# Reshaping a minibinder against Hfq

The binder covers a largely helical surface of nonpolar and charged side chains, along with a strand edge, on the RNA chaperone Hfq from Planctomycetota bacterium. All structures and binding effects described here come from prediction rather than measurement.

Target: MGTLPALKVFEEEISQLKKQVEGIRKKMKAAGPGPASADILNRYVGKRVAFALRNGQEVAATLVEHDRYNCLVETGDGQMVLLKHAIDTVKPLE

Starting binder, the first running best: SRRRLLRRVRRFSRRRLRRILRRALRALRNGMPLRLRDEDGGVLTAMASPSMLNNIEIVLRNGSSDDIARMIAILGEYLSPEFMRRIMQ

Modelled complex:
């Protein structure tokens, strides 16, 4: 019996999304630490912060690096890339 | 893994499969992010697009039991294990 086309389309979309996100992380790692000197997030590099995301989630992590579009953060479970357009607020943690 | 989860959920009734997928769809519509894991051990998050949500709904409405089971198995790679365990009960 044939597979419903919506299943195939969904798999293609998520595969493309995964490749896109992985590419962002790879570019950030290759570029190294070099965000623009005027970026306000520079003040939080190396510091533990809380990211409030537009989807309502909060991520507590150390800001490792950031570039124009992305933040590389360290959590207890490993490193994570947060897209800057998905971040609502950034608050330093005491 | 996807294969292991698929083998497990294929044993479920169509009614149970539809319930699981409906709960997953509702969570994604309400802002639960997809968790994407890269090869370096990092976890990346992204929101499901409207097209992705629409395709899940099409499978929910029009899919065979096997189609629904396959969609659940795919989603299980991108939703937290804790949430997956909860909706599968």

Each design alters the running best and is compared with it. Replaced residues always belong to the binder.

## Design 1

In which direction does Gly63Arg shift affinity? Downward, by prediction. This loop glycine only grazes target Leu4, and with arginine the complex cannot be modelled reliably, leaving the cause unclear.

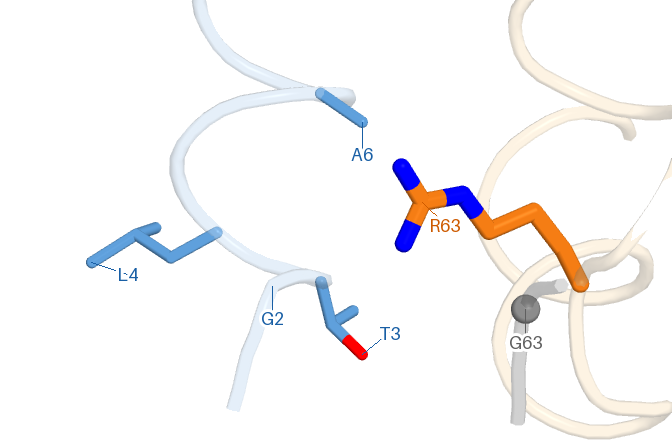
Gly63Arg with target Gly2, Thr3, Leu4 and Ala6; in close-ups, old side chains are gray, new ones orange and target residues blue. Throughout, dashed lines are the polar contacts of just the one model drawn; the discussion ignores those that don't recur across predictions.

## Design 2

Would Asp67Leu hurt binding? No, it likely has no real effect. In helix 4, aspartate rests against target Leu7, while leucine meets Thr3 and Leu4. Binder Asn55 loses target Val9 and Phe10, perhaps cancelling any gain. Asp67 stays.

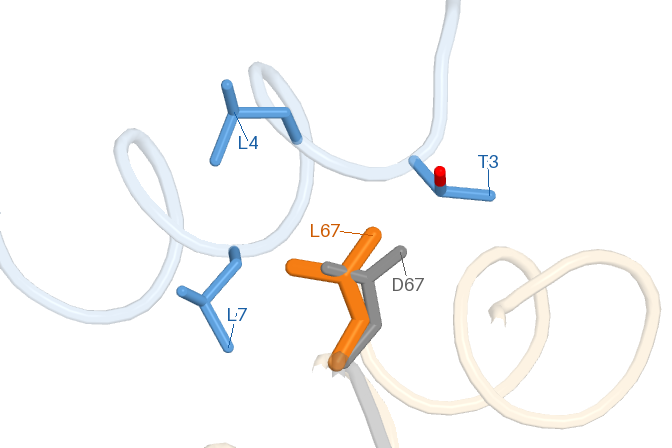
Asp67Leu with target Thr3, Leu4 and Leu7.

## Design 3

Which way does binding move with Tyr78Leu? It is predicted to stay flat. Leucine keeps this helix 4 position's contact with target Ile14 and adds Phe10, so the ring seems dispensable. Tyr78 stays.

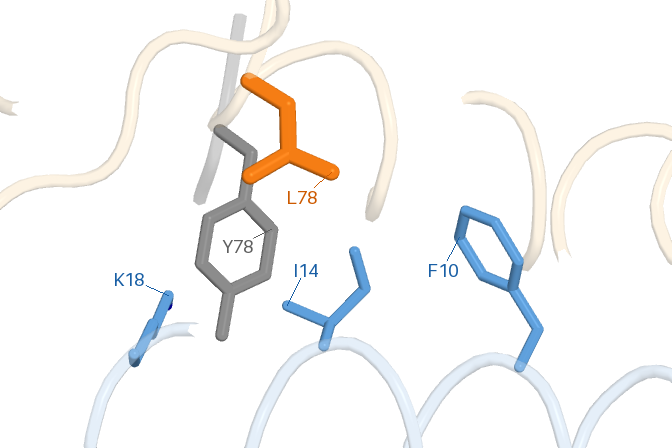
Tyr78Leu with target Phe10, Ile14 and Lys18.

## Design 4

Does Leu44Phe improve affinity? No, computed affinity is steady. Both side chains reach from strand 2 to target Val21 and Arg25, so the larger ring finds no new partner. Leu44 stays.

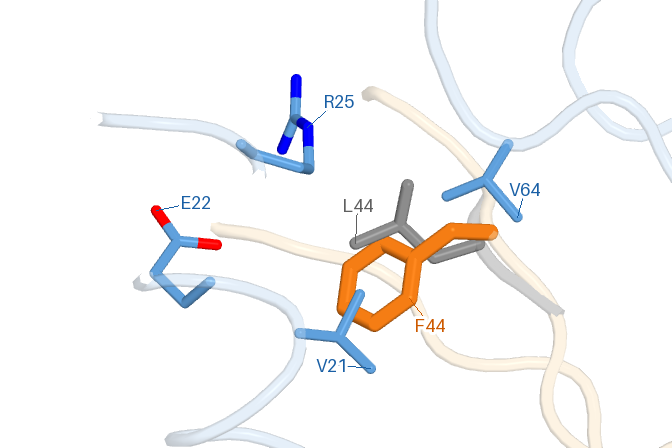
Leu44Phe with target Val21, Glu22, Arg25 and Val64.

## Design 5

How do Asp38Val, Ile56Phe, Gly63Pro and Arg70Pro shift affinity? Sharply downward, by prediction, with no dependable binding arrangement. Valine cannot keep Asp38's salt bridge to target Arg25, and proline may disrupt helix 4 where Arg70 meets target Leu7. No single replacement can be blamed.

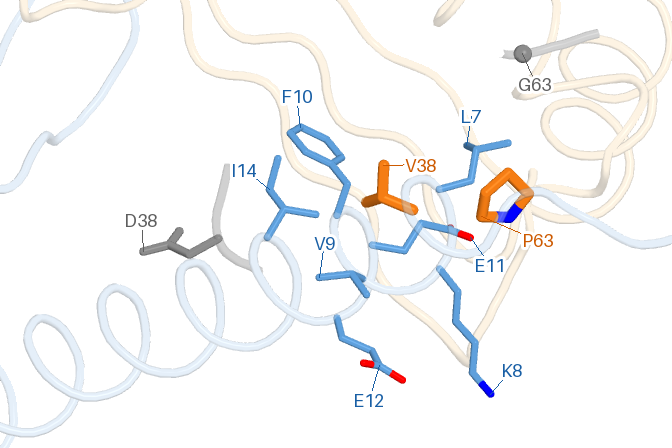
Asp38Val and Gly63Pro on the earlier pose, with target residues including Leu7, Phe10 and Ile14.

## Design 6

Would Thr45Met hurt binding? No, it is predicted to help. Threonine in strand 2 only brushes target Val81. Methionine lies against Thr75, Asp77, Gly78 and Met80, and forms a backbone hydrogen bond with Gln79. Its long, flexible side chain probably steadies the pairing of binder and target strands. This becomes the running best.

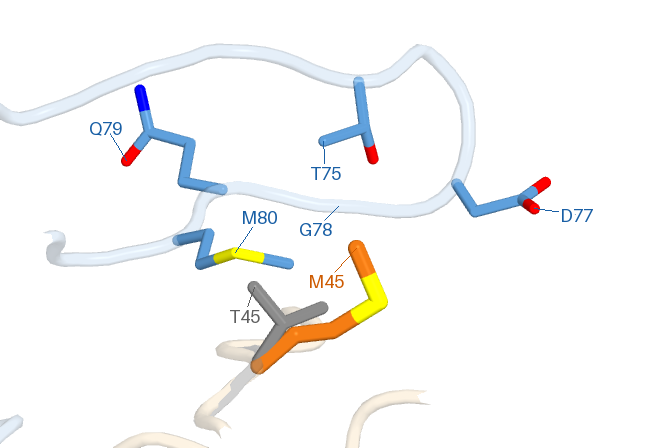
Thr45Met with target Thr75, Asp77, Gly78, Gln79 and Met80.

## Design 7

Which way does binding move with Gly31Arg, Leu36Glu, Arg37His and Leu44Phe? Steeply down in the model, which finds no trustworthy fit. Leu36, in strand 1, touches target Lys18 close to nonpolar helix residues, where a charge may be costly. Leu44Phe was neutral earlier, but this combination isolates no cause.

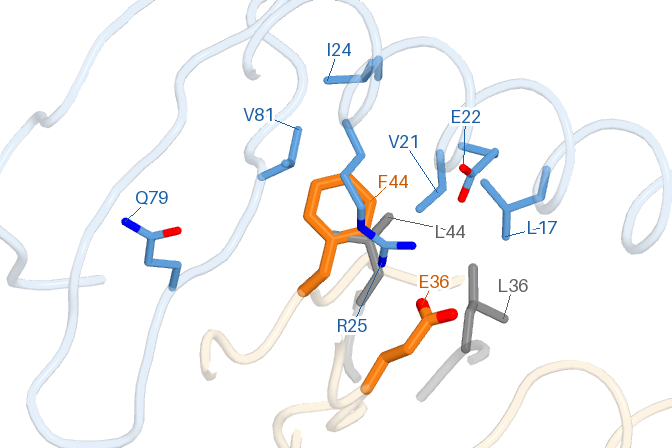
Leu44Phe and Leu36Glu with target residues including Leu17, Val21 and Arg25.

## Design 8

Does Gly63Arg improve affinity now that Met45 is present? No, predicted affinity drops. Glycine skims target Leu4, whereas arginine finds no lasting partner. Binder Ser51 loses its hydrogen bond to target Glu13 and binder Met52 leaves target Leu17, suggesting that helix 3 is disturbed.

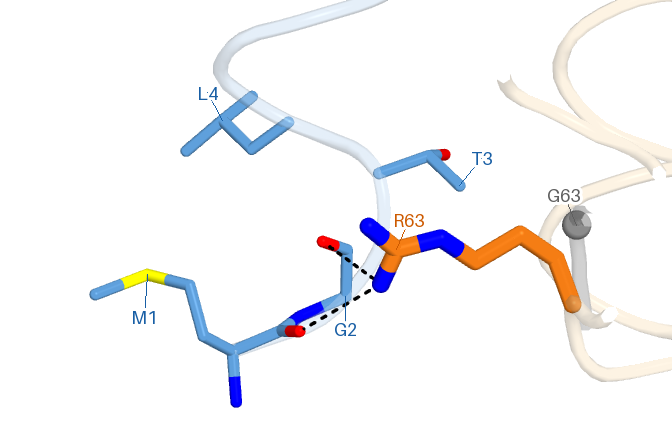
Gly63Arg with target Met1, Gly2, Thr3 and Leu4.

## Design 9

In which direction does Leu36Phe shift affinity? Strongly upward, by prediction. Leucine reaches only target Lys18, while phenylalanine spans Ile14, Leu17, Lys18 and Val21. The broad ring probably covers nonpolar helix surface that leucine left open. Binder Met45 also gains a backbone hydrogen bond with target Val81. This becomes the running best.

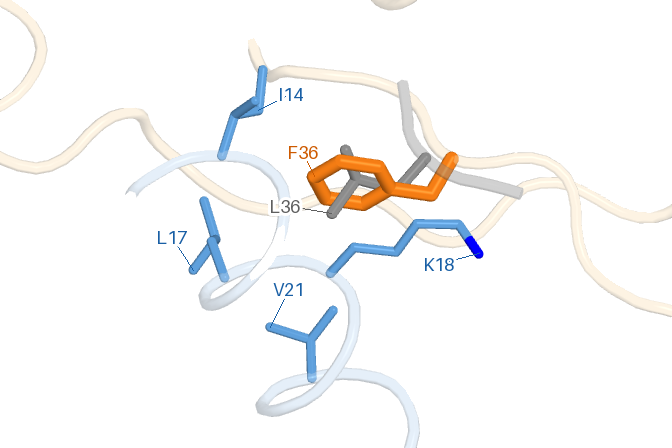
Leu36Phe with target Ile14, Leu17, Lys18 and Val21.

## Design 10

Would Arg29Tyr, Asp38Leu, Ala46Phe and Leu75Lys hurt binding? Yes, they are predicted to hurt badly, and no credible complex emerges. The salt bridge to target Arg25 is removed, bulk replaces a small residue beside target Leu17, and a charge replaces the leucine touching target Phe10. Any of these could contribute.

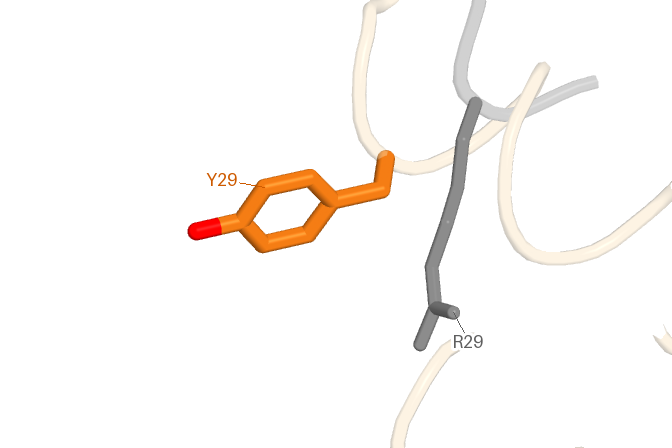
Arg29Tyr on the earlier pose, with no target residue near enough to draw.

## Design 11

Which way does binding move with Gly31Gln, Asn55Tyr, Ile56Leu and Asp67Leu? Downward, in the model. Gln31 reaches target Leu53 and Gln57, and Leu56 keeps target Phe10. In helix 3, however, Tyr55 trades asparagine's hydrogen bond to target Glu13 for one to the Ala6 backbone, and binder Ile58 and Val59 lose that alanine. These losses may outweigh the gains.

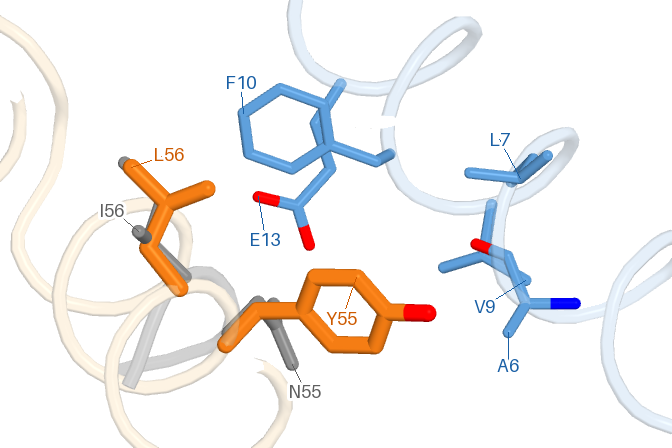
Asn55Tyr and Ile56Leu with target Ala6, Leu7, Val9, Phe10 and Glu13.

## Design 12

Do Asn30His, Val43Ile, Met52Gln and Gly63Arg improve affinity? Yes, predicted affinity improves. In helix 3, Gln52 exchanges methionine's contacts with target Phe10, Glu13, Ile14 and Leu17 for a hydrogen bond to Gln20. Arg63 now hydrogen-bonds to the target's Met1 backbone and touches Ala6. Ile43 keeps the backbone bond with target Gln79, while His30 loses one to target Gln57.

Arg63 was unfavorable alone, so its effect may depend on its surroundings, and no single replacement earns the credit. All four enter the running best.

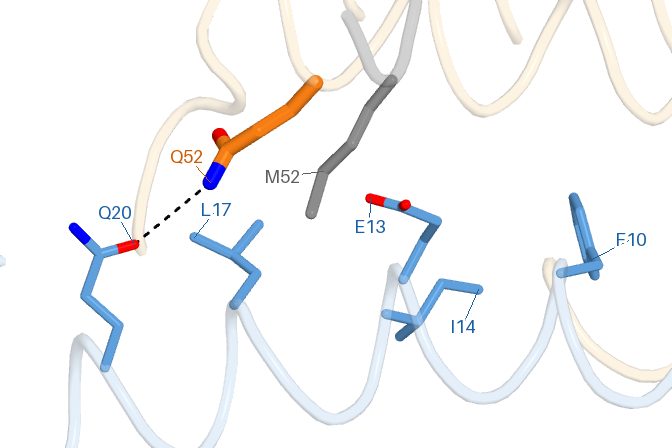
Met52Gln with target Phe10, Glu13, Ile14, Leu17 and Gln20.

## Design 13

How does Phe36Met shift affinity? Far downward, by prediction. Phenylalanine here touches target Leu17 and Lys18, whereas methionine touches Ile14 and Lys18. Binder Met45 also loses its backbone bond with target Val81. The rigid ring may support the strand pairing in a way that a flexible chain cannot. Phe36 stays.

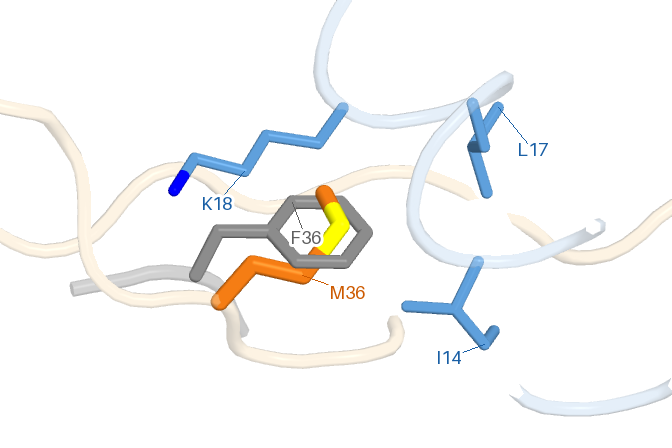
Phe36Met with target Ile14, Leu17 and Lys18.

## Design 14

Would Arg2Tyr, Gly31Ser, Ala46Tyr and Ile74Tyr hurt binding? Yes, severely according to the model, which cannot place the binder with confidence. Helix 1 loses Arg2's salt bridge to target Glu11. Tyrosines may also crowd the places where Ala46 meets target Val21 and Ile74 meets target Phe10, though the effects cannot be separated.

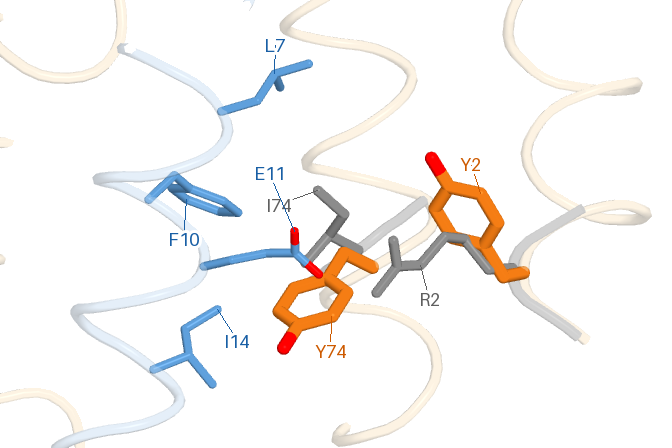
Ile74Tyr and Arg2Tyr on the earlier pose, with target Leu7, Phe10, Glu11 and Ile14.

## Design 15

Which way does binding move with Tyr78Asn? It is expected to stay level. Asparagine keeps only a faint touch on target Ile14, where tyrosine lay against it. Since leucine was also neutral, this position probably contributes little. Tyr78 stays.

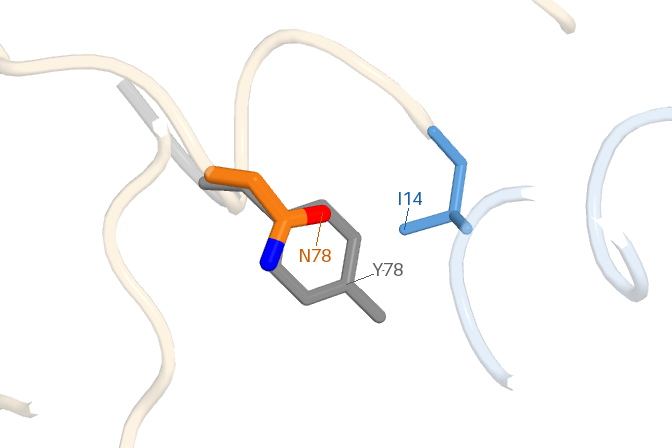
Tyr78Asn with target Ile14.

## Design 16

Do Arg2Gln, Ile43Lys, Leu44Ala and Leu60Met improve affinity? No, predicted affinity drops steeply, and the binder shifts position. Gln2 loses the salt bridge to target Glu11, and Met60 leaves target Phe10. Ala44 keeps target Val21 but gives up Glu22, Arg25 and Gln79. Binder positions 43 and 45 both lose their backbone bonds with Gln79, so weakened strand pairing is a plausible cause.

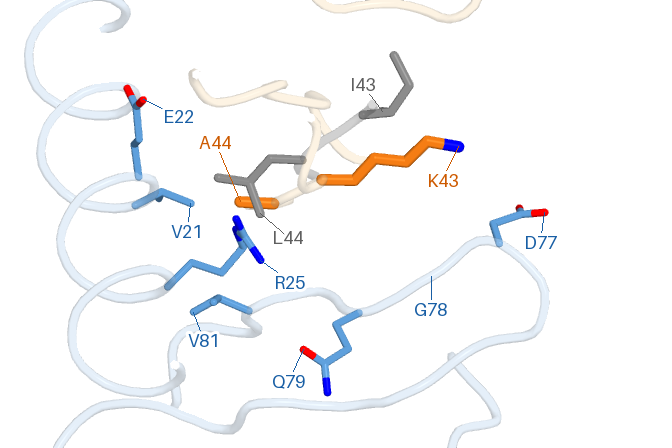
Leu44Ala and Ile43Lys with target residues including Val21, Arg25, Gln79 and Val81.

## What this target wants

The overall best is design 12, carrying Asn30His, Leu36Phe, Val43Ile, Thr45Met, Met52Gln and Gly63Arg. It is predicted to bind far better than the start, with a confidently modelled interface.

Final binder: SRRRLLRRVRRFSRRRLRRILRRALRALRHGMPLRFRDEDGGILMAMASPSQLNNIEIVLRNRSSDDIARMIAILGEYLSPEFMRRIMQ

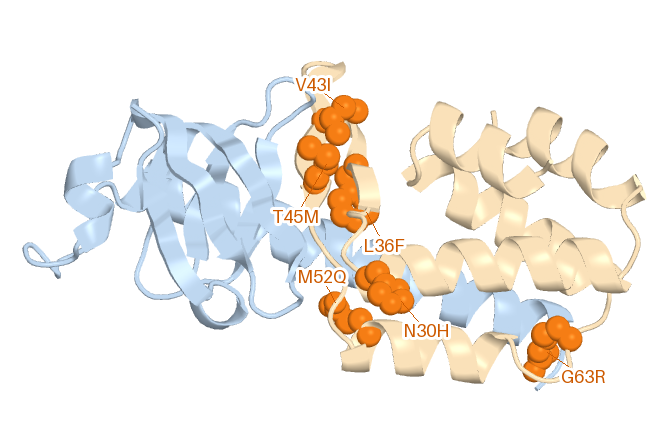
The final complex, with the target pale blue, the binder pale orange and side chains that differ from the start as orange spheres.

The predictions most clearly favor phenylalanine at binder position 36, against target Leu17 and Lys18, and methionine at 45, whose backbone pairs with target Gln79 and Val81. Leucine or phenylalanine suits position 44, while 67 and 78 tolerate change.

The favored design also surrounds target Phe10 with nonpolar binder residues 56, 59, 60, 71, 74 and 75, and keeps salt bridges from binder Arg2 to target Glu11 and binder Asp38 to target Arg25. Gln52 and Arg63 add hydrogen bonds but are supported only within their combination.

The predictions argue against methionine at 36 and against adding Arg63 alone. Less certainly, since these came in groups, they discourage removing the salt bridges, enlarging Ala46, shrinking Leu44, placing charges at 36, 43 or 75, and putting proline in helix 4.